The binder covers a surface where helices meet strands and their connecting loops on an ArsR family transcriptional regulator from the Asgard group. Every verdict on binding here comes from assessing a predicted interface, so structures and outcomes alike are computed, not measured.

The target, possibly one domain of the protein: MNKNGTWKVTPLKSCILAILEKRGGVIIENDLENSLRDMYGDFSESELNKALMTLENQGLVHVGWISKTKRRIQAMTKDMHFLAVGED

The starting antibody Fv: VH: QVQLEQSGAEVKKPGSSVKVSCKASGPGFSNSIISWVRQAPGQGLEWMGRILIFLDRTNYAQKFQGRVTFTADKSTATSYMELRSLKSEDTAVYYCARTDLDEYGNAMDVWGLGTTVTVSS VL: DIVMTQSPLSLPVIPGEPASISCRSSQSLQHGGYTIYLDWYLQKPGQSPQLLIYLLSDRASGVPDRFSGSGSGTDFTLTISRVEAEDVGVYYCLQNDLARPSTFGGGTKLEIK

This is the structural model for those sequences.
């Protein structure tokens, strides 16, 4: 769903990959959340965590830490752009 | 603890190429960024570019685009910087530096001792 | 590329006194609620650079709390609350956002009077 509750055209996972590509392959979680609010709209922490877990299980991203409380997300595929534009 | 060991000093003629190696000791090379920074005599630091080891992705400063190539060999934990078509103004100390993505954001927290490259006739 | 301009070029100080080094970017490093990727490095005479401050204001491990970083927009400051003899060297700021080429400031040489 987008900011107004209508059906969203681009899945959350695809938005994550597009943002990673735009940001050079690595992003701190707070910056990812801000970019996602602009691109995707509202989402819950649970939805974000599920999307990240799915991407990590697929080997497309790695979720690491830069401190005990700050996550970082990094791309694990060179083909980020194609995946972000419309792949499942 | 991570240390970076760079190859020895080089004396080169104009028009030739130089390849500097940077071997990481310690864990985490495959999940790191290696940056290359040079310093001409009496001058400040000049960022040349980076290689994201986990993506095999390079970013080069515009000034060096087309003249420099970064590569890495994960099996030996070694990164390489090759600078081609050398000119006298390429005389500098060339540093490699590592970003540990787990600790210091994007910052270069470990630096090599530098490799002096002298380009002269 | 973002141009980073440091001032002063040379900063003579008396031990025990504070020092302040300025770094200015040609465009804002602050965009919305985004993280500011600004680092500070010290190069002591005859040595490789060493990290002091990352992410604008966070001290690297082992860096004394007399070093602090601050700023916003285009204006950034490294402050040393009480200069010691071991602090001599050249200080560099670096904008280090992975979305673009990184750029160093020109350096500020800190000297003891």
């Amino acid at each position: 769903m987008n900011k107004n509750g209508t059906w969203k055209v681009t899945p959350l996972k695809s938005c994550i990959l597009a943002i990673l590509e735009k940001r050079g392959g690595v992003i701190i979680e707070n910056d990812l959340e801000n970019s996602l609010r602009d691109m995707y709209g509202d989402f819950s922490e649970s939805e974000l965590n599920k999307a990240l877990m799915t991407l990590e299980n697929q080997g497309l991203v790695h979720v690491g830490w830069i401190s005990k409380t700050k996550r970082r997300i990094q791309a694990m595929t060179k083909d980020m752009h194609f995946l972000a534009v419309g792949e499942d | 603890q991570v240390q970076l060991e760079q190859s020895g000093a080089e004396v080169k003629k104009p028009g030739s190429s130089v390849k500097v190696s940077c071997k990481a000791s310690g864990p985490g090379f495959s999940n790191s960024i290696i940056s290359w920074v040079r310093q001409a005599p009496g001058q400040g630091l000049e960022w040349m570019g980076r290689i994201l080891i986990f993506l095999d992705r390079t970013n080069y400063a515009q000034k060096f685009q087309g003249r420099v190539t970064f590569t890495a060999d994960k099996s030996t934990a070694t990164s390489y910087m090759e600078l081609r078509s050398l000119k006298s103004e390429d005389t500098a100390v060339y540093y490699c530096a590592r970003t540990d993505l787990d600790e210091y954001g994007n910052a270069m927290d470990v630096w090599g001792l530098g490799t002096t490259v002298t380009v002269s006739s | 590329d973002i141009v980073m301009t440091q001032s002063p070029l040379s900063l003579p100080v008396i031990p025990g006194e504070p020092a302040s080094i300025s770094c200015r970017s040609s465009q804002s490093l602050q965009h919305g609620g985004y993280t500011i990727y600004l680092d500070w490095y010290l190069q002591k005479p005859g040595q490789s650079p060493q990290l002091l401050i990352y992410l604008l204001s966070d001290r690297a491990s082992g860096v004394p709390d007399r070093f602090s970083g601050s700023g916003s927009g285009t204006d950034f400051t490294l402050t040393i609350s009480r200069v010691e003899a071991e602090d001599v060297g050249v200080y560099y700021c670096l904008q280090n956002d992975l979305a673009r080429p990184s750029t160093f400031g020109g350096g500020t040489k800190l000297e003891i009077k």

H: and L: mark the binder's heavy and light chains, each numbered sequentially. Target residues have no prefix.

## Candidate 1

H:Asp102 forms a salt bridge with Arg72, while L:Asp97 only grazes Arg23. What happens with H:Asp102Val and L:Asp97Glu together?

Predicted binding is sharply reduced from the starting design, and no reliable pose emerges. Valine cannot pair with arginine's charge, a plausible cause, although either substitution could be responsible.

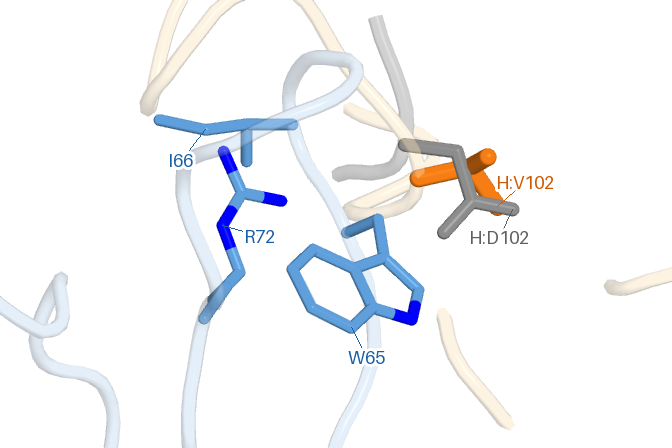
H:Asp102Val is shown with the old side chain gray, the new one orange, and target residues Trp65, Ile66 and Arg72 blue. The close-ups each come from a single predicted structure, whose polar contacts are dashed; the text goes by what most predictions agree on, which may be fewer bonds.

## Candidate 2

In CDR-H2, H:Leu52 just brushes Gly24. Does shortening it through H:Leu52Val matter?

The candidate comes out far behind the start in the prediction and cannot be placed confidently on the target. So faint a contact does not explain the result; the leucine may support the loop's shape.

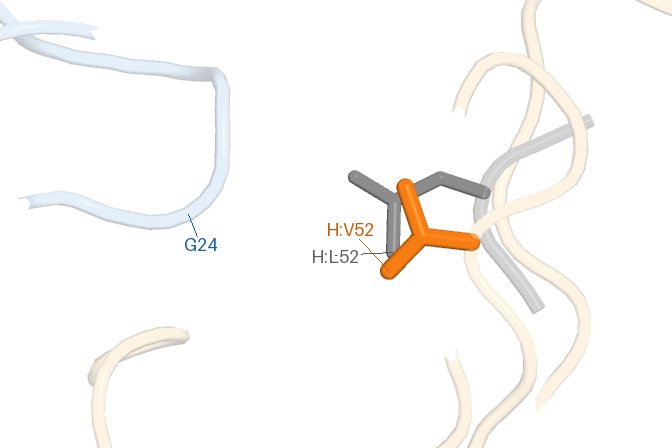
H:Leu52Val is shown with Gly24.

## Candidate 3

L:Tyr34 in CDR-L1 lies against Arg23, Asn34 and Ser35, hydrogen bonding to the serine, and L:Asp97 skims Arg23. How do L:Tyr34Gln and L:Asp97Ser fare?

Together they greatly reduce predicted binding, leaving the start as the running best. There is no dependable pose, and the loss of the ring cannot be separated from the loss of the charge.

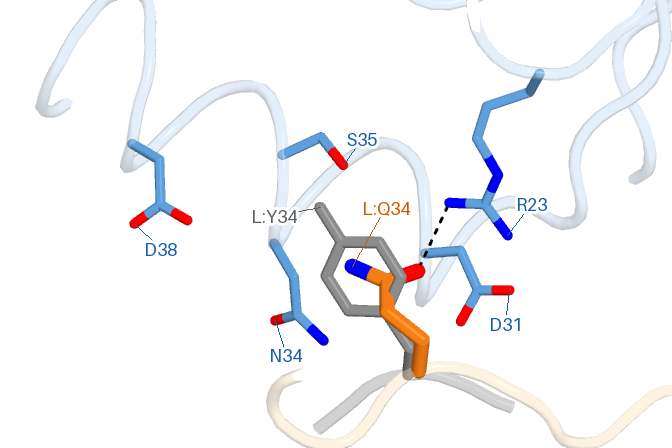
L:Tyr34Gln appears with Arg23, Asp31, Asn34, Ser35 and Asp38.

## Candidate 4

H:Gly105 in CDR-H3 makes no consistent contact with the target. What does H:Gly105Phe do?

Predicted binding is improved, and this becomes the running best. The ring rests against Val26, Ile27, Ile28, Ile66 and Arg72, probably burying a largely hydrophobic strand surface that glycine cannot cover. Elsewhere, H:Asp102 gains a backbone hydrogen bond with Ser67, and H:Phe54 loses contact with Met76.

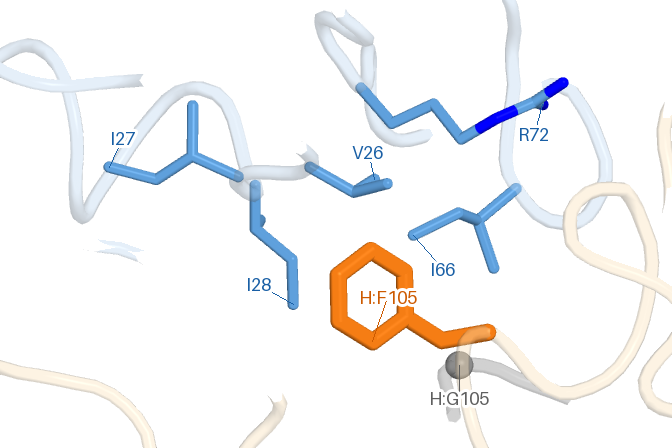
H:Gly105Phe is drawn with Val26, Ile27, Ile28, Ile66 and Arg72.

## Candidate 5

L:Leu98 in CDR-L3 sits against Val26. What follows from trimming it with L:Leu98Ala?

Predicted binding is essentially unchanged, so the running best keeps leucine. Alanine only skims Arg23, Gly24 and Val26. Gains elsewhere may offset the lost packing: H:Phe54 meets Met76, H:Asp56 forms a salt bridge with Lys78, and the backbones of L:Ala99 and Arg23 share a hydrogen bond.

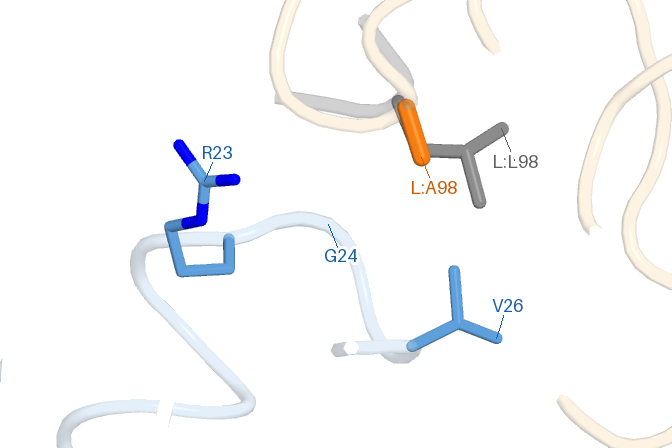
L:Leu98Ala is shown with Arg23, Gly24 and Val26.

## Candidate 6

In the running best, H:Phe54 of CDR-H2 contacts Val26 and Gln74, and L:Asp97 has a salt bridge to Arg23. How does a candidate with H:Phe54Met and L:Asp97Tyr compare?

It comes out behind in the prediction. Methionine lies against Met76 instead, while tyrosine contacts and hydrogen bonds to Arg23. CDR-L1 also loses contacts with Asn34 and Ser35. The new interactions may be poor replacements for the aromatic packing or the charge pair, but neither substitution is isolated.

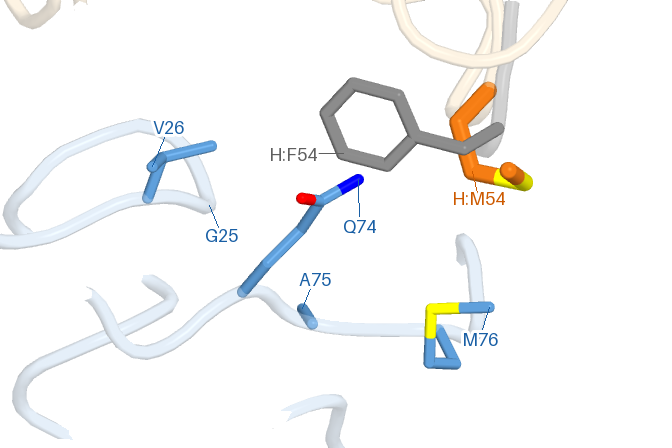
H:Phe54Met appears with Gly25, Val26, Gln74, Ala75 and Met76.

## Candidate 7

L:Tyr37 in CDR-L1 leans on Ile28 and hydrogen bonds to Asp31. What is the effect of L:Tyr37Ser?

Predicted binding is severely reduced, and the binder has no trustworthy placement. Serine keeps a hydroxyl, but is probably too short to deliver it to Asp31 or to cover Ile28.

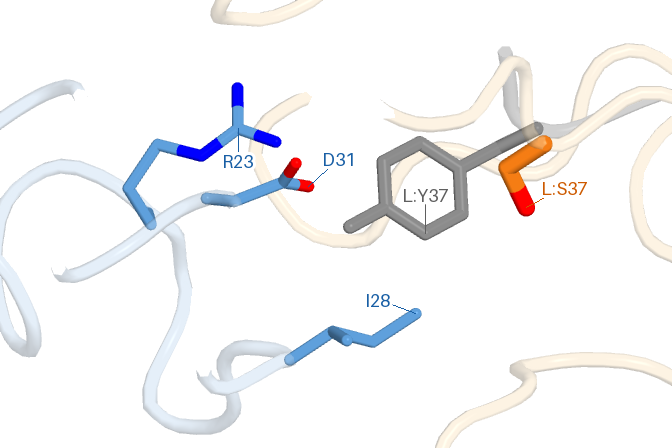
L:Tyr37Ser is laid onto the earlier design's pose, with Arg23, Ile28 and Asp31.

## Candidate 8

L:Tyr34 now lies along Asp31, Asn34 and Ser35, hydrogen bonding to the serine's side chain and backbone. What happens when L:Tyr34Gly removes the tyrosine side chain?

The prediction puts the candidate about level with the running best, which stays. Glycine scarcely reaches Asp31, and neighbouring L:Gly33 and L:Thr35 lose contacts too. These losses do not explain the tie; they suggest that the tyrosine adds little net benefit on this helix.

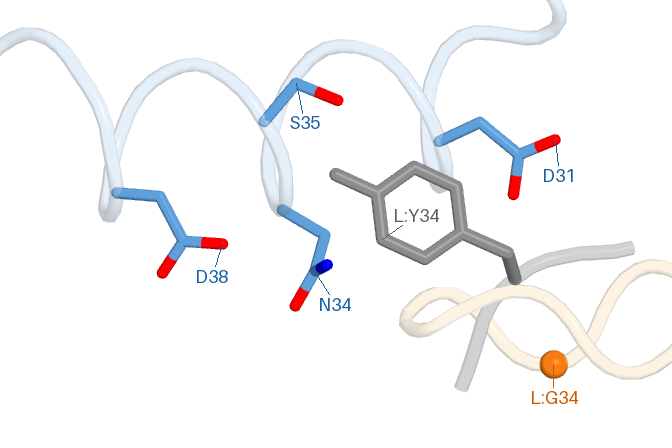
L:Tyr34Gly is drawn with Asp31, Asn34, Ser35 and Asp38.

## Candidate 9

H:Phe54 covers Val26 and Gln74, and L:Ala99 in CDR-L3 touches Arg23. Where do H:Phe54Leu and L:Ala99Gln leave the design?

It falls far behind in the prediction, with no convincing pose. Leucine may fit less well than a flat ring, or glutamine may crowd Arg23; the pair does not distinguish these possibilities.

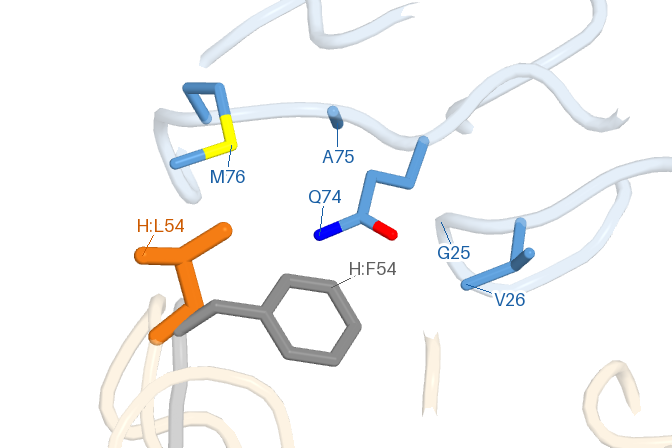
H:Phe54Leu is overlaid on the earlier design's pose, with Val26, Gln74 and Met76.

## Candidate 10

Within CDR-H3, H:Glu103 grazes Ile66 and H:Asn106 has no persistent target contact. What comes of H:Glu103Lys with H:Asn106Met?

The pair comes out ahead in the prediction, and both join the running best. H:Lys103 makes a backbone hydrogen bond to Ser67, H:Met106 still has no regular partner, and L:Leu98 gains contact with Gly24. A better-seated loop or the altered charge may help, but neither substitution can take the credit alone.

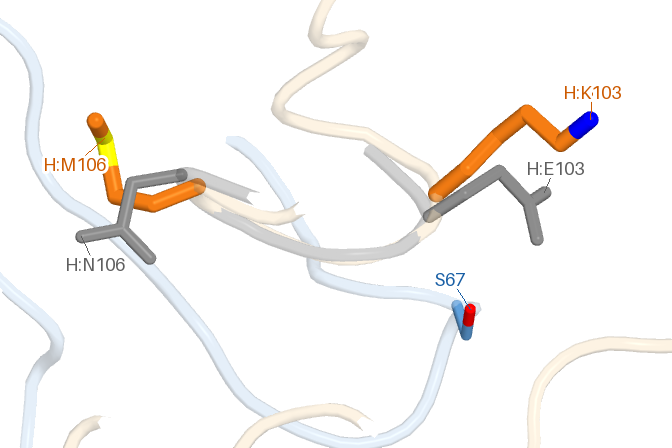
H:Glu103Lys and H:Asn106Met are shown with Ser67.

## Candidate 11

H:Asp102 has its salt bridge with Arg72 and a backbone hydrogen bond with Ser67. What does H:Asp102Leu do by itself?

It greatly reduces predicted binding. Leucine rests against Arg72 without balancing its charge, and the hydrogen bonds from H:Asn31 to Gln74 and H:Lys103 to Ser67 disappear. The charge pair probably anchors the loop, which also fits the earlier valine result.

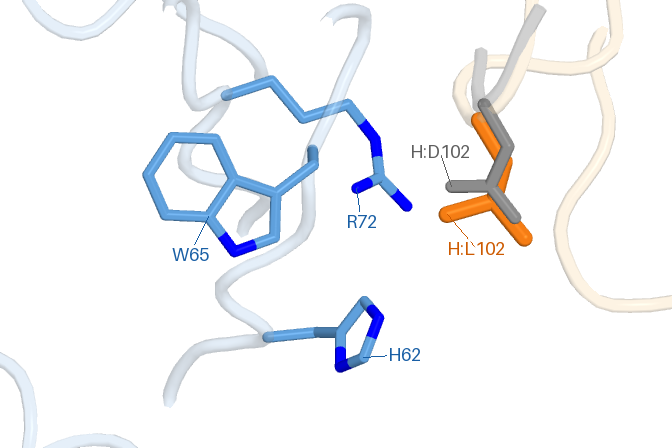
H:Asp102Leu appears with His62, Trp65 and Arg72.

## Candidate 12

L:Ala99 sits against Arg23. Does adding a hydroxyl through L:Ala99Ser make a difference?

Predicted binding stays about the same, and alanine is retained. Serine preserves the contact, presumably because it is also small. The salt bridge between L:Asp97 and Arg23 is lost, suggesting that it is dispensable here.

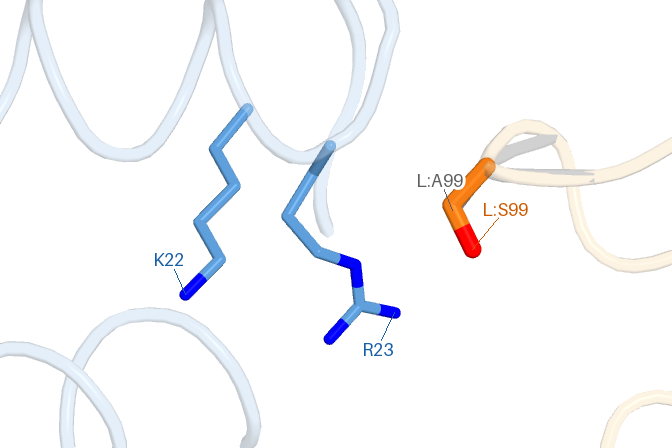
L:Ala99Ser is drawn with Lys22 and Arg23.

## Candidate 13

H:Phe105 contacts Val26, Ile28, Ile66 and Arg72, while L:Tyr37 meets Ile28 and hydrogen bonds to Asp31. How do H:Phe105Arg and L:Tyr37Pro perform?

This candidate trails the running best by a wide margin in the prediction. Neither new residue holds a steady contact, though H:Tyr104 now meets Ile66 and H:Met106 meets Val26. Arginine seems ill suited to a hydrophobic patch beside Arg72, and proline lacks tyrosine's reach and hydroxyl, so both may contribute.

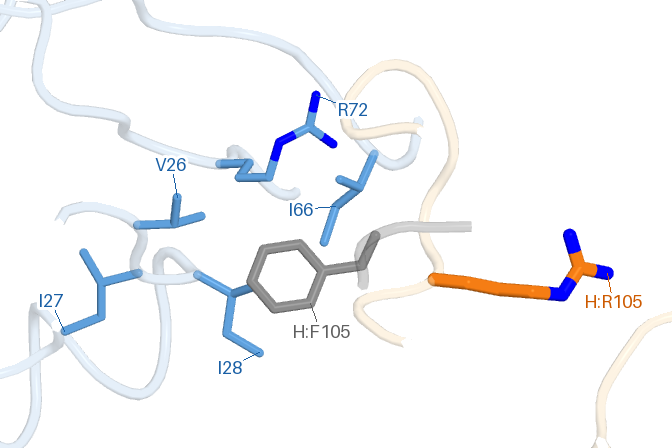
H:Phe105Arg is shown with Val26, Ile27, Ile28, Ile66 and Arg72.

## Candidate 14

L:Leu98 now lies against Gly24, Gly25 and Val26. What does the larger side chain of L:Leu98Tyr bring?

There is no clear change in predicted binding, and the running best stands. Tyrosine contacts Arg23, Val26 and Ile27 and hydrogen bonds to the Val26 backbone, apparently exchanging one set of interactions for another of similar worth.

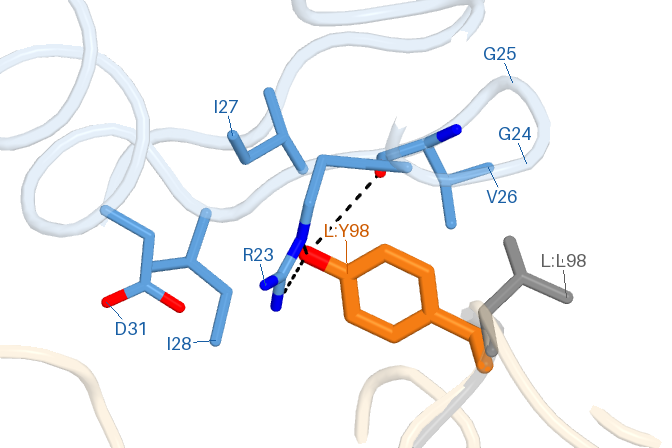
L:Leu98Tyr appears with Arg23 through Ile28, and Asp31.

## Candidate 15

What if L:Leu98Arg puts a positive charge where leucine meets Gly24, Gly25 and Val26?

Predicted binding is again about unchanged, and the substitution is not kept. Arginine makes only glancing contact with Arg23, and L:Asp97 loses its salt bridge. Leucine's packing therefore seems to contribute little overall.

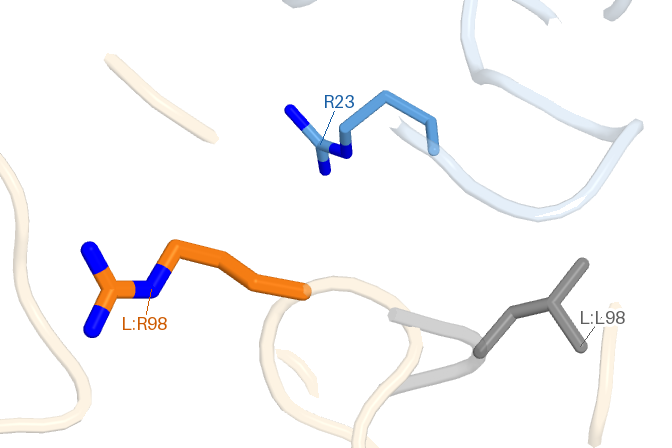
L:Leu98Arg is shown with Arg23, the old binder laid onto the new pose.

## Candidate 16

H:Phe54 touches Val26 and Gln74, and H:Phe105 touches Val26, Ile28, Ile66 and Arg72. What results from H:Phe54Leu with H:Phe105Lys?

The result is a large reduction in predicted binding. Leucine settles against Met76, lysine finds no lasting partner, and the CDR-H3 hydrogen bonds to Ser67 vanish. New contacts, including H:Leu52 with Val26, apparently cannot make up for the missing rings, whose separate contributions remain unresolved.

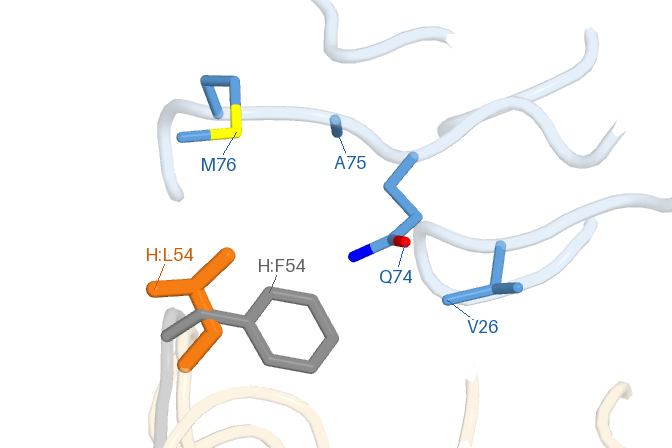
H:Phe54Leu is drawn with Val26, Gln74, Ala75 and Met76.

## Candidate 17

L:Leu98 still contacts Gly24, Gly25 and Val26. How does L:Leu98Ala fare with H:Lys103 and H:Met106 now present?

It comes out ahead in the prediction and becomes the running best. Alanine only brushes Arg23, Gly24 and Val26, but L:Ala99 gains a backbone hydrogen bond with Arg23, H:Ser30 meets Met80, and H:Leu55 meets Gly25. The smaller residue may let the binder settle differently. Since the same substitution is neutral in candidate 5, its benefit appears to depend on the altered CDR-H3.

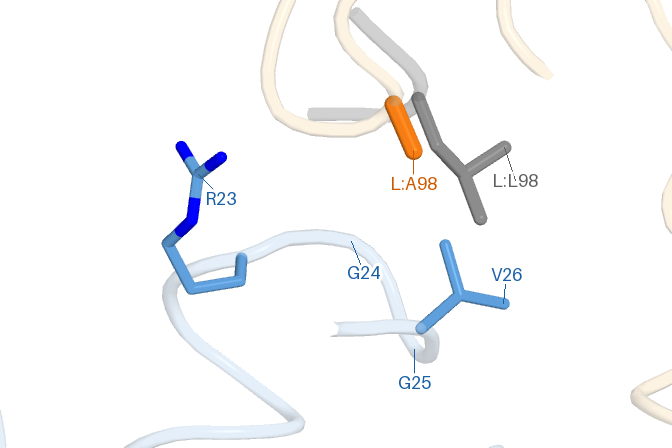
L:Leu98Ala appears with Arg23, Gly24, Gly25 and Val26.

## The resulting design

Candidate 17 is the overall best, carrying H:Gly105Phe, H:Glu103Lys, H:Asn106Met and L:Leu98Ala. Its predicted binding is greatly improved over the start, and its interface is modelled with confidence.

Its sequence: VH: QVQLEQSGAEVKKPGSSVKVSCKASGPGFSNSIISWVRQAPGQGLEWMGRILIFLDRTNYAQKFQGRVTFTADKSTATSYMELRSLKSEDTAVYYCARTDLDKYFMAMDVWGLGTTVTVSS VL: DIVMTQSPLSLPVIPGEPASISCRSSQSLQHGGYTIYLDWYLQKPGQSPQLLIYLLSDRASGVPDRFSGSGSGTDFTLTISRVEAEDVGVYYCLQNDAARPSTFGGGTKLEIK

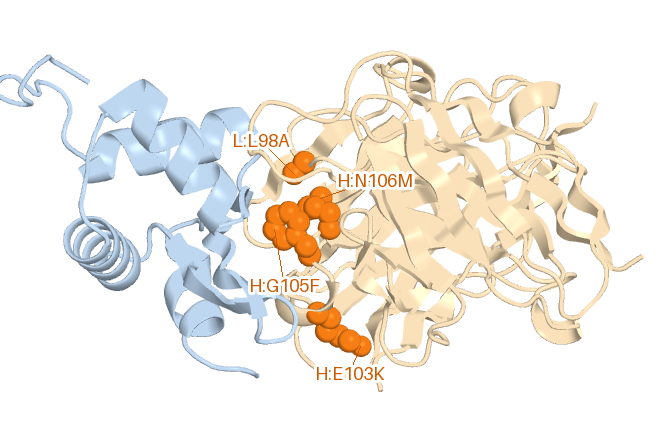
The whole complex shows the target in pale blue and the binder in pale orange, with side chains that differ from the start as orange spheres.

## What the predictions favor

The predictions favor a hydrophobic ring at H:105, covering the strand patch of Val26, Ile27, Ile28 and Ile66. They also favor aspartate at H:102 opposite Arg72, and tyrosine at L:37 reaching both Ile28 and Asp31. Single substitutions support each of these choices, as well as leucine over valine at H:52 despite its faint contact.

Phenylalanine at H:54 against Val26 and Gln74, aspartate at L:97, and H:Lys103 with H:Met106 are supported only by paired substitutions. Other positions are more forgiving: L:34 tolerates glycine, L:99 accepts alanine or serine, and L:98 takes varied side chains, with alanine preferred alongside the final CDR-H3.

For predicted binding, avoid replacing the H:102 acid with a hydrophobic residue, or shortening L:Tyr37 or H:Leu52. Positive charge at H:105 and loss of the H:54 ring also look unfavorable, though each is seen only alongside another substitution.